# Mutating a minibinder against a Leptospira GNAT acetyltransferase

The target is a GNAT family acetyltransferase from Leptospira.

Target sequence: MGPGKKNDLPQGWRIVQPEDLQTLIQMEKTVFGKSSWSNYSIQSHIESHPAWIKEEVGYVFYMDLNDFSELLRIGILPGKRKKGEAKNILHTLCDLFPKVILEVSNSNYSAISLYSKLGFLESGRRKSYYGPGEDAILMEKVR

Starting minibinder: REEIINAVAEKFEKEFPGRGEDFRRLMQEILAETTEPSEIVRRLRERYAGESPNLFLVASALAVLYLKLAAAQ

In silico complex, binder last:
Amino acid sequence: MGPGKKNDLPQGWRIVQPEDLQTLIQMEKTVFGKSSWSNYSIQSHIESHPAWIKEEVGYVFYMDLNDFSELLRIGILPGKRKKGEAKNILHTLCDLFPKVILEVSNSNYSAISLYSKLGFLESGRRKSYYGPGEDAILMEKVR
Amino acid sequence: REEIINAVAEKFEKEFPGRGEDFRRLMQEILAETTEPSEIVRRLRERYAGESPNLFLVASALAVLYLKLAAAQ
């Protein structure tokens, strides 16, 4: 990963700052409702792990684990979806790391389709991880 | 450093009352074997993610905070 590439985010995307906390909490509620991370989980994440935001569009929470990244959360506000924003920002993440991993509910077919189109492949499953009949699908992309 | 472990365990206890000592002990056990972020996160996911996603998310954030503070000594 070369110098300066962490600053080559797609138009309008930027690195989260501490002042973004309330905005992120609100976006998370809008996108995920009852499945939202707690406020403290969001706060603790942006204090310790990288995060990106495009105001009034979306956000990304991920971990930098040195040799690879784990995508933890991506949210795109309703009305801003299907315009390539998620694809563009995830492509950027995949360019920054030799490997990216993630976990997604087996019922989230839209996300699975997006990840598959980006070159992610299923690497495992955690049975009933999200509840009865709702498995976590483990996916990874190796560059 | 034990002092940094105690500090992050206090933060965990504050958010999840009754769970700080479990986190402290787990971190001590993990750090006796590795300081690799990926292995630390893997161990924390094994302990916490099946119980609650928020437990894992906060634990992983505090473990990374530990690593940053320990490196800055």
């Amino acid at each position: 990963m070369g110098p300066g590439k962490k600053n080559d985010l797609p138009q309008g995307w930027r690195i989260v700052q501490p002042e973004d906390l309330q905005t992120l909490i609100q976006m998370e509620k809008t996108v995920f409702g009852k499945s939202s991370w707690s406020n403290y989980s969001i706060q603790s994440h942006i204090e310790s792990h990288p995060a990106w935001i495009k105001e009034e569009v979306g956000y990304v929470f991920y971990m930098d684990l040195n040799d690879f990244s784990e995508l933890l959360r991506i949210g795109i506000l309703p009305g801003k979806r299907k315009k390539g924003e998620a694809k563009n920002i995830l492509h950027t993440l995949c360019d920054l790391f030799p490997k990216v991993i993630l976990e997604v509910s087996n019922s989230n077919y839209s996300a699975i389709s997006l990840y598959s189109k980006l070159g992610f492949l299923e690497s495992g499953r955690r049975k009933s991880y999200y509840g009865p009949g709702e498995d976590a699908i483990l996916m990874e992309k190796v560059r | 450093r034990e002092e940094i472990i105690n500090a992050v365990a206090e933060k965990f206890e504050k958010e999840f009352p009754g769970r700080g000592e479990d986190f402290r002990r787990l971190m001590q056990e993990i750090l006796a074997e590795t300081t690799e972020p990926s292995e630390i996160v893997r161990r924390l996911r094994e302990r916490y993610a099946g119980e609650s996603p928020n437990l894992f998310l906060v634990a992983s954030a505090l473990a990374v905070l530990y690593l940053k503070l320990a490196a800055a000594q």

All structures and binding effects below are computed predictions, plausible but never measured.

## Trial 1: Leu57→Tyr

When Leu57→Tyr is applied to the starting binder, contact with the target should weaken sharply. Leu57, in the binder's helix 4, rests against target Trp37 and Ser41. Tyrosine keeps that packing and adds a hydrogen bond to Trp37, so the contacts alone do not explain the loss. Its long, rigid ring may fit less comfortably than leucine. The starting design remains the template, the best design so far and the one on which each trial is built.

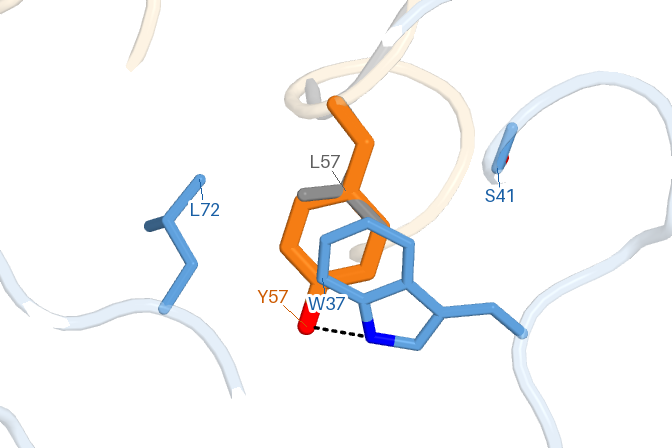
Leu57→Tyr beside target Trp37, Ser41 and Leu72, with the old side chain gray, the new one orange and target residues blue. Each close-up shows one of several predicted models, with close polar atoms joined by dashes; the text counts only contacts that most of the models share.

## Trial 2: Lys11→Arg

Probably, Lys11→Arg leaves the binder holding the target about as tightly as before. Lys11, in helix 1, only grazes target Tyr40. Arginine forms a hydrogen bond to that tyrosine and a salt bridge with target Glu47. Polar contacts must compete with water, which may be why these bring no clear gain. The template keeps its lysine.

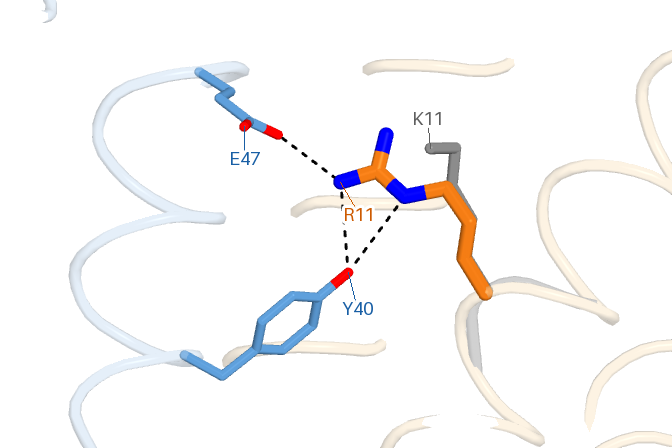
Lys11→Arg with target Tyr40 and Glu47.

## Trial 3: Lys68→Glu

Lys68→Glu: a much worse binder, by prediction. From helix 4, Lys68 donates a hydrogen bond to the backbone of target Ser48. Glutamate cannot donate that bond and merely brushes Ser48, while binder Val58 loses its packing on target Ser41. The reversed charge may also sit poorly near target Glu47. The mutation is dropped.

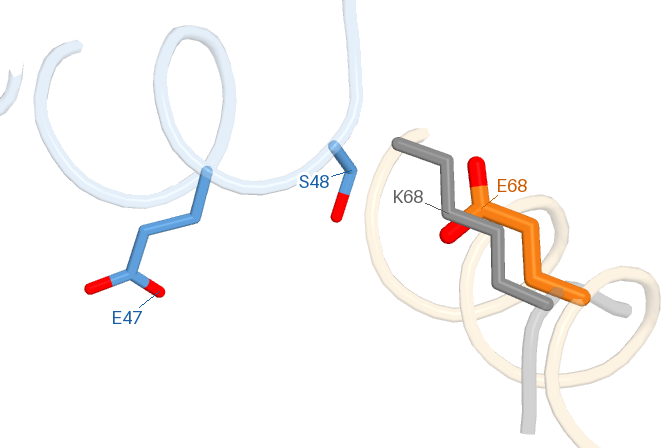
Lys68→Glu with target Glu47 and Ser48.

## Trial 4: Arg45→His

Computed against the template, Arg45→His is strongly negative for binding. Arg45, in helix 3, forms salt bridges with target Glu70 and Glu103, despite the like charge of target Arg126 nearby. With histidine, the binder can no longer be placed reliably on the target. Being shorter and mostly uncharged, histidine is presumably unable to serve this acidic patch. Arg45 stays.

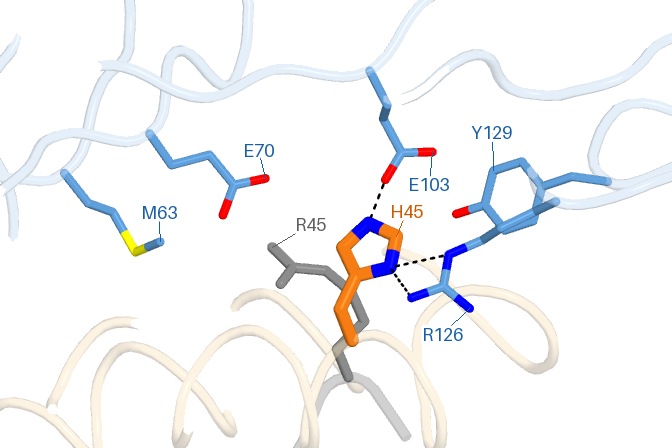
Arg45→His with target Met63, Glu70, Glu103, Arg126 and Tyr129.

## Trial 5: Arg45→Leu + Leu57→Tyr

When Arg45→Leu + Leu57→Tyr is applied, contact with the target should weaken greatly. The prediction settles on no dependable arrangement of the complex. Leucine at position 45 has no charge to offer target Glu70 and Glu103, and tyrosine at position 57, beside target Trp37 and Ser41, is already unfavorable alone. The leucine's own share of the loss is therefore unknown. Neither mutation is kept.

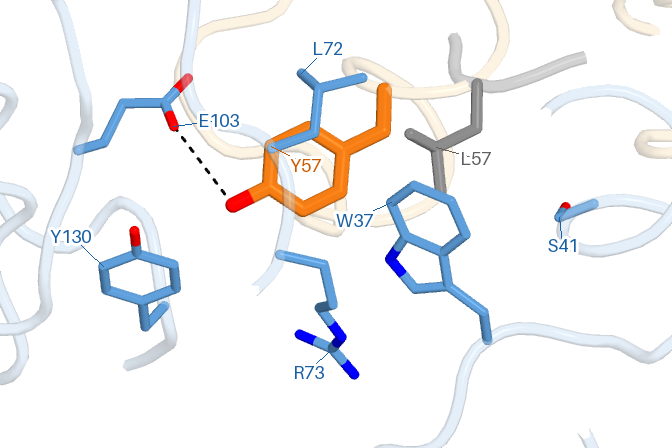
Leu57→Tyr with target Trp37, Ser41, Leu72, Arg73, Glu103 and Tyr130.

## Trial 6: Lys11→Leu + Pro37→Leu

Probably, Lys11→Leu + Pro37→Leu leaves the binder gripping the target more tightly. Leu11 skims target Tyr40, much as lysine does. In helix 3, Pro37 packs against target Leu65 and Asn66, whereas Leu37 packs against Leu65 only. Elsewhere, binder Ser60 gains a hydrogen bond to target His49, and binder Lys68 loses its bond to the target's Ser48 backbone.

Leucine against leucine is a good hydrophobic match, and the binder may settle a little differently as a result. Neither mutation is tested alone, however, so the credit belongs to the pair. This variant becomes the template.

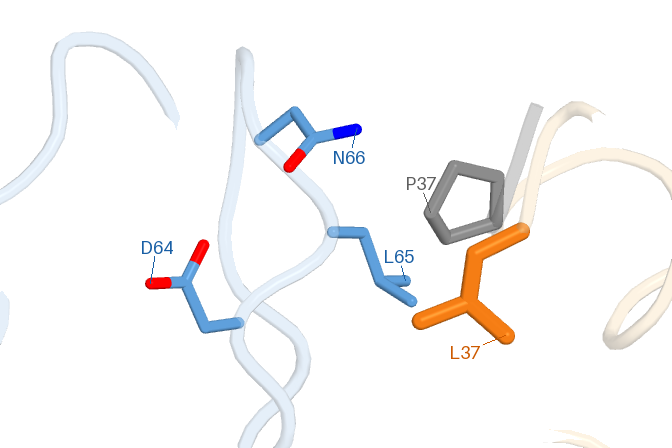
Pro37→Leu with target Asp64, Leu65 and Asn66.

## Trial 7: Glu36→Gly + Lys68→Leu

Glu36→Gly + Lys68→Leu: a far worse binder in the prediction. In the template, loop residue Glu36 has no lasting contact with the target, and Lys68 lies lightly against target Glu47 and Ser48. The variant finds no convincing position on the target. Glycine may loosen the loop leading into helix 3, while leucine removes a positive charge near Glu47. Either could be responsible, and both are discarded.

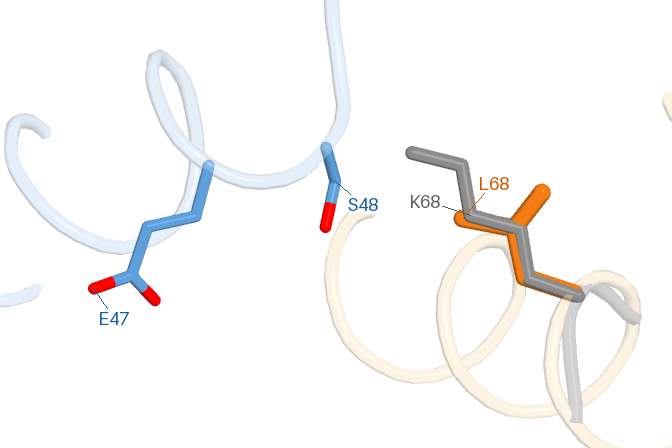
Lys68→Leu with target Glu47 and Ser48, the variant laid onto the earlier design's pose.

## Trial 8: Phe56→Leu

Computed against the template, Phe56→Leu is heavily negative for binding. Phe56, in helix 4, makes only glancing contact with target Met63 and Leu72, yet with leucine the binder's placement becomes uncertain. Such light contacts hardly account for so large an effect. The ring may fill space between the proteins or support the binder's own fold. Phe56 is retained.

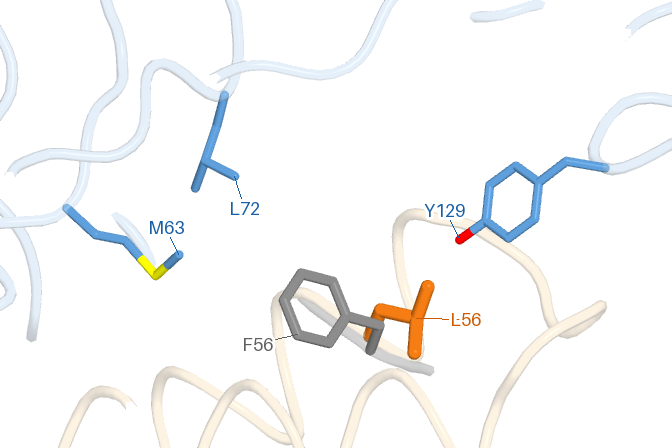
Phe56→Leu with target Met63, Leu72 and Tyr129, the variant superimposed on the earlier design's pose.

## Trial 9: Leu37→Trp

When Leu37→Trp is applied, contact with the target should weaken markedly. Like leucine, tryptophan packs on target Leu65, and it also reaches target His49 and forms a hydrogen bond to the backbone of target Asp64. Binder Val41 gains packing on target Leu65, and binder Phe56 on target Met63.

Along helix 4, however, Val58 loses contact with target Ser41, and Ser60 loses its hydrogen bond to target His49. The bulky ring seems to win local contacts at the expense of that helix's seating. The template keeps Leu37.

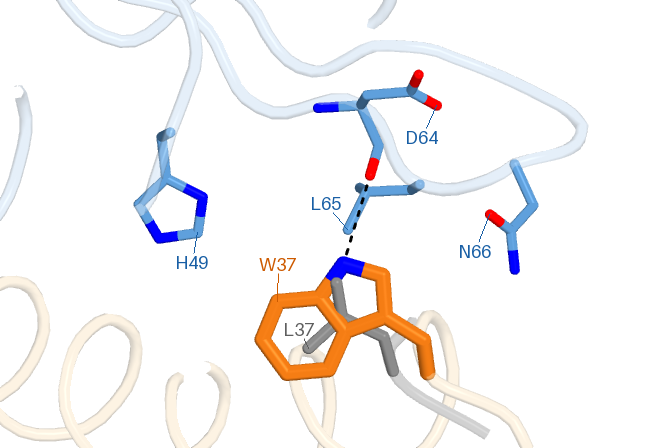
Leu37→Trp with target His49, Asp64, Leu65 and Asn66.

## Trial 10: Asn54→Val + Ala61→Ser

Probably, Asn54→Val + Ala61→Ser leaves the binder holding the target far less tightly. Both positions lie in helix 4. Asn54 hydrogen bonds to the backbone and side chain of target Ser38 and to target Ser41. Ala61 packs on target Ser44, and its backbone hydrogen bonds to target Ser48.

No trustworthy binding arrangement emerges for the variant. Valine cannot reproduce the amide's hydrogen bonds, and serine adds a hydroxyl where a methyl group fits. The two effects cannot be separated, and neither mutation goes forward.

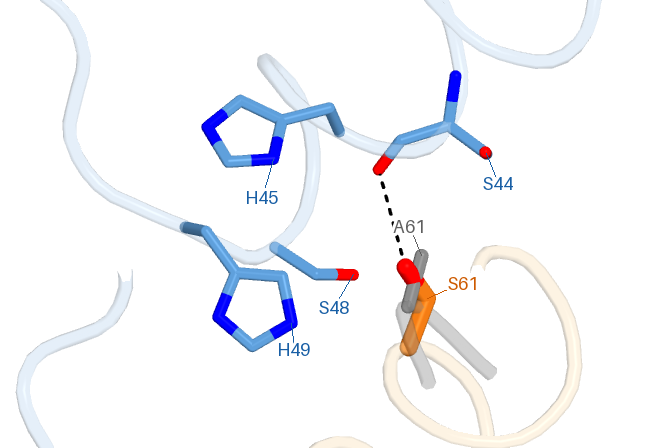
Ala61→Ser with target Ser44, His45, Ser48 and His49.

## Trial 11: Ser60→Thr

Ser60→Thr: a better binder, as modelled. Ser60, in helix 4, hydrogen bonds to target His49. Thr60 holds His49 through a backbone hydrogen bond and also packs against target Met63. Threonine is serine with an extra methyl group, which plausibly supplies the hydrophobic contact without much added bulk. The mutation joins Leu11 and Leu37 in the template.

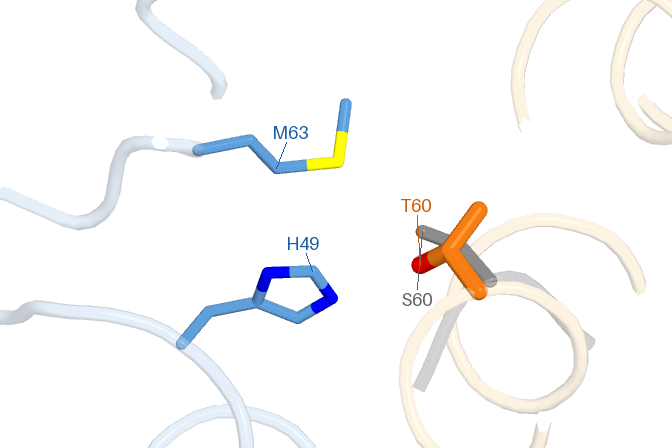
Ser60→Thr with target His49 and Met63.

## Trial 12: Val58→Ile + Val64→Phe

Computed against the template, Val58→Ile + Val64→Phe is strongly negative for binding. Both mutations enlarge side chains in helix 4. Val58 packs on target Tyr40 and Ser41, but Ile58 retains only Tyr40. Val64 packs on target Ser48, and Phe64 extends to target His49 as well.

Between them, binder Thr60 loses its hold on target His49 and Met63. The extra bulk may shift the helix, though this trial cannot show which mutation is responsible. Both valines stay.

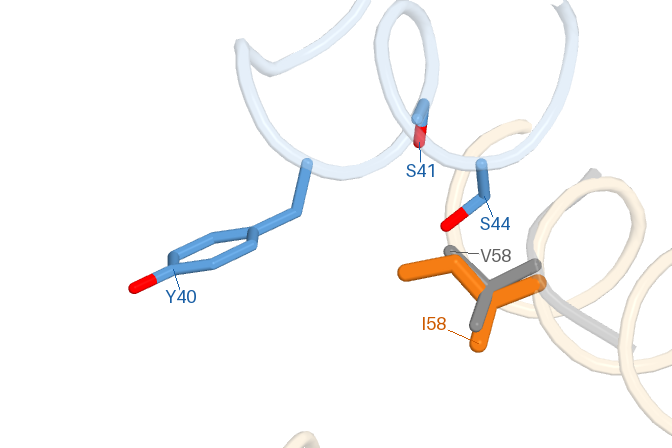
Val58→Ile with target Tyr40, Ser41 and Ser44.

## Trial 13: Glu15→Gln + Val58→Ile

When Glu15→Gln + Val58→Ile is applied, contact with the target should weaken severely. In the template, Glu15 of helix 1 and Val58 both lean on target Tyr40, with Val58 also touching target Ser41. The variant cannot be positioned with confidence. Glutamine preserves the shape of glutamate but removes its charge. Suspicion falls on Ile58, shared with the previous trial, although glutamine is not cleared. The template is unchanged.

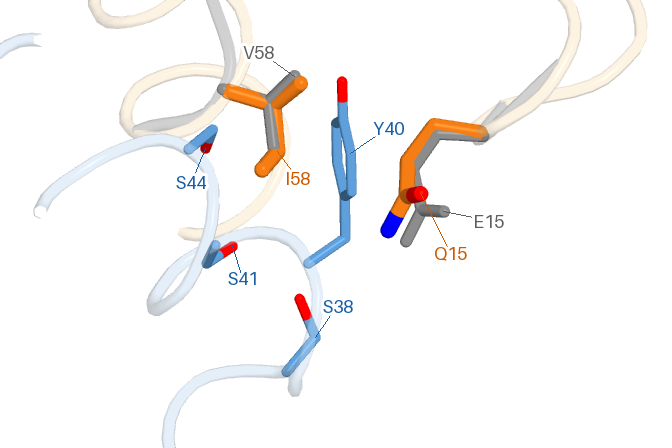
Glu15→Gln + Val58→Ile with target Ser38, Tyr40, Ser41 and Ser44, the variant laid onto the earlier design's pose.

## Trial 14: Leu37→Met + Phe56→Trp

Probably, Leu37→Met + Phe56→Trp leaves the binder attached much less tightly. Met37 packs on target Leu65 just as leucine does. Trp56 turns phenylalanine's faint contact with target Met63 and Leu72 into real packing. Binder Ala49 also gains contact with target Tyr129, and binder Val64 with target His49.

Yet Thr60 again loses its contacts with His49 and Met63. The larger ring may compete with it for room at Met63, but a contribution from Met37 cannot be excluded. Neither mutation is adopted.

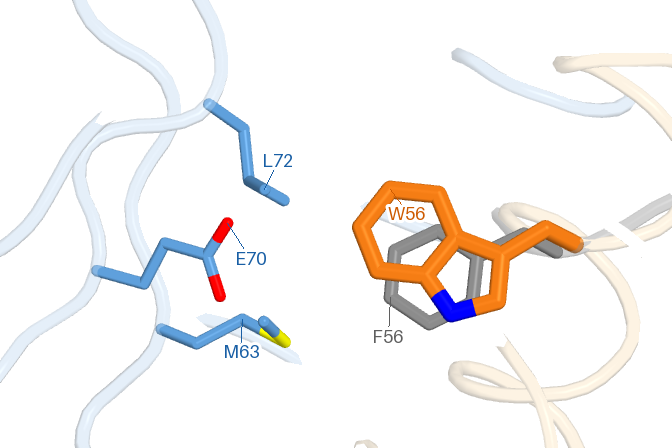
Phe56→Trp with target Met63, Glu70 and Leu72.

## Trial 15: Val58→Ile

Val58→Ile: a predicted binder much worse than the template. Isoleucine packs on target Tyr40 and Ser41 as valine does, but binder Thr60 loses both its hydrogen bond to target His49 and its packing on target Met63. A single added carbon appears enough to disturb how helix 4 sits.

Ile58 alone could thus account for the losses in trials 12 and 13, which leaves the effects of Phe64 and Gln15 unknown. Val58 remains.

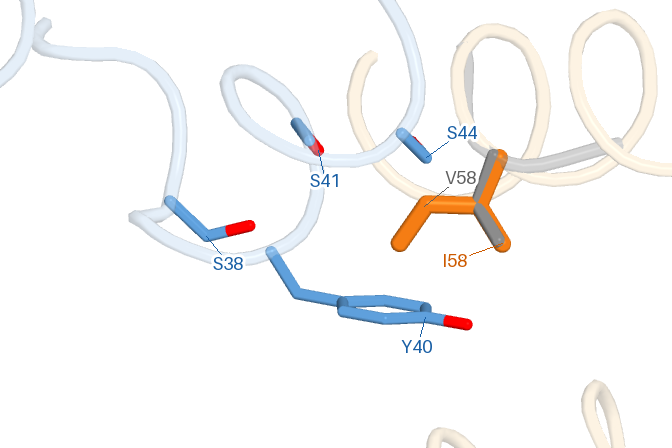
Val58→Ile with target Ser38, Tyr40, Ser41 and Ser44.

## Trial 16: Asn6→Glu

Computed against the template, Asn6→Glu is essentially flat for binding. Neither residue at this helix 1 position makes steady contact with the target, which is consistent with the result. Elsewhere, binder Ala49 gains packing on target Tyr129 and binder Thr60 gains a hydrogen bond to target His49, without evident benefit. The template keeps Asn6.

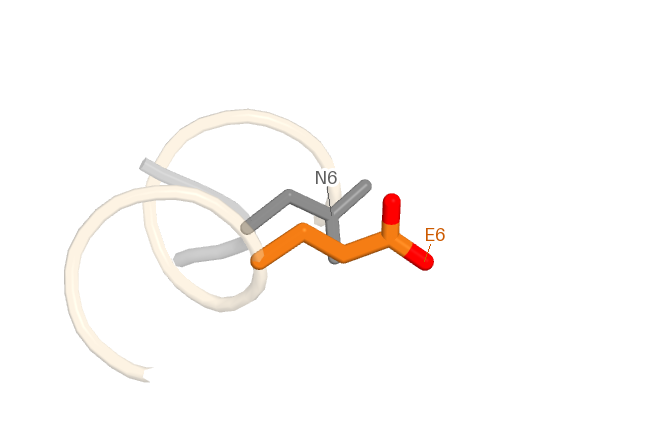
Asn6→Glu, with no target residue close enough to be drawn.

## The resulting design

The best design is the template from trial 11, carrying Lys11→Leu + Pro37→Leu + Ser60→Thr. It is predicted to bind far better than the starting design, and its interface is modelled with confidence.

Final sequence: REEIINAVAELFEKEFPGRGEDFRRLMQEILAETTELSEIVRRLRERYAGESPNLFLVATALAVLYLKLAAAQ

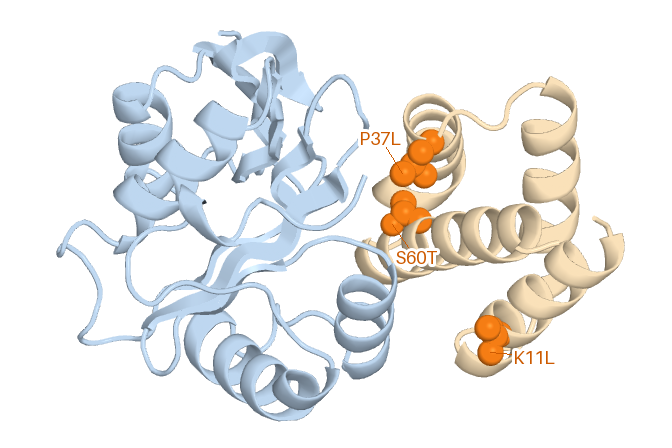
The whole final complex, with the target pale blue, the binder pale orange and the side chains that differ from the start as orange spheres.

## What this target wants from a binder

The predictions favor a binder that rests helices 3 and 4 on the target. In helix 3, they favor the long, positive Arg45 facing target Glu70 and Glu103, and a medium hydrophobic residue such as Leu37 against target Leu65. Binder Ser38, Val41 and Ala49 meet target Phe68, Met63 and Tyr129, respectively, but are not varied in these trials.

In helix 4, they favor closely sized side chains: Phe56 near target Met63 and Leu72, Leu57 on target Trp37 and Ser41, Val58 on target Tyr40 and Ser41, and Thr60 at target His49 and Met63. Lysine is preferred to glutamate at position 68, and in the final design it hydrogen bonds to the backbone of target Glu47. The amide of Asn54 suits target Ser38 and Ser41, and the compact Ala61 and Val64 suit target Ser44 and Ser48, although these positions are changed only in combination. In helix 1, Glu15 lies on target Tyr40, while positions 6 and 11 appear tolerant.

The predictions argue against removing the charge at position 45, reversing it at 68, shrinking Phe56, or enlarging Leu37, Leu57 or Val58. New contacts are no guarantee of better predicted binding, especially when they come at the cost of position 60's hold on target His49 and Met63.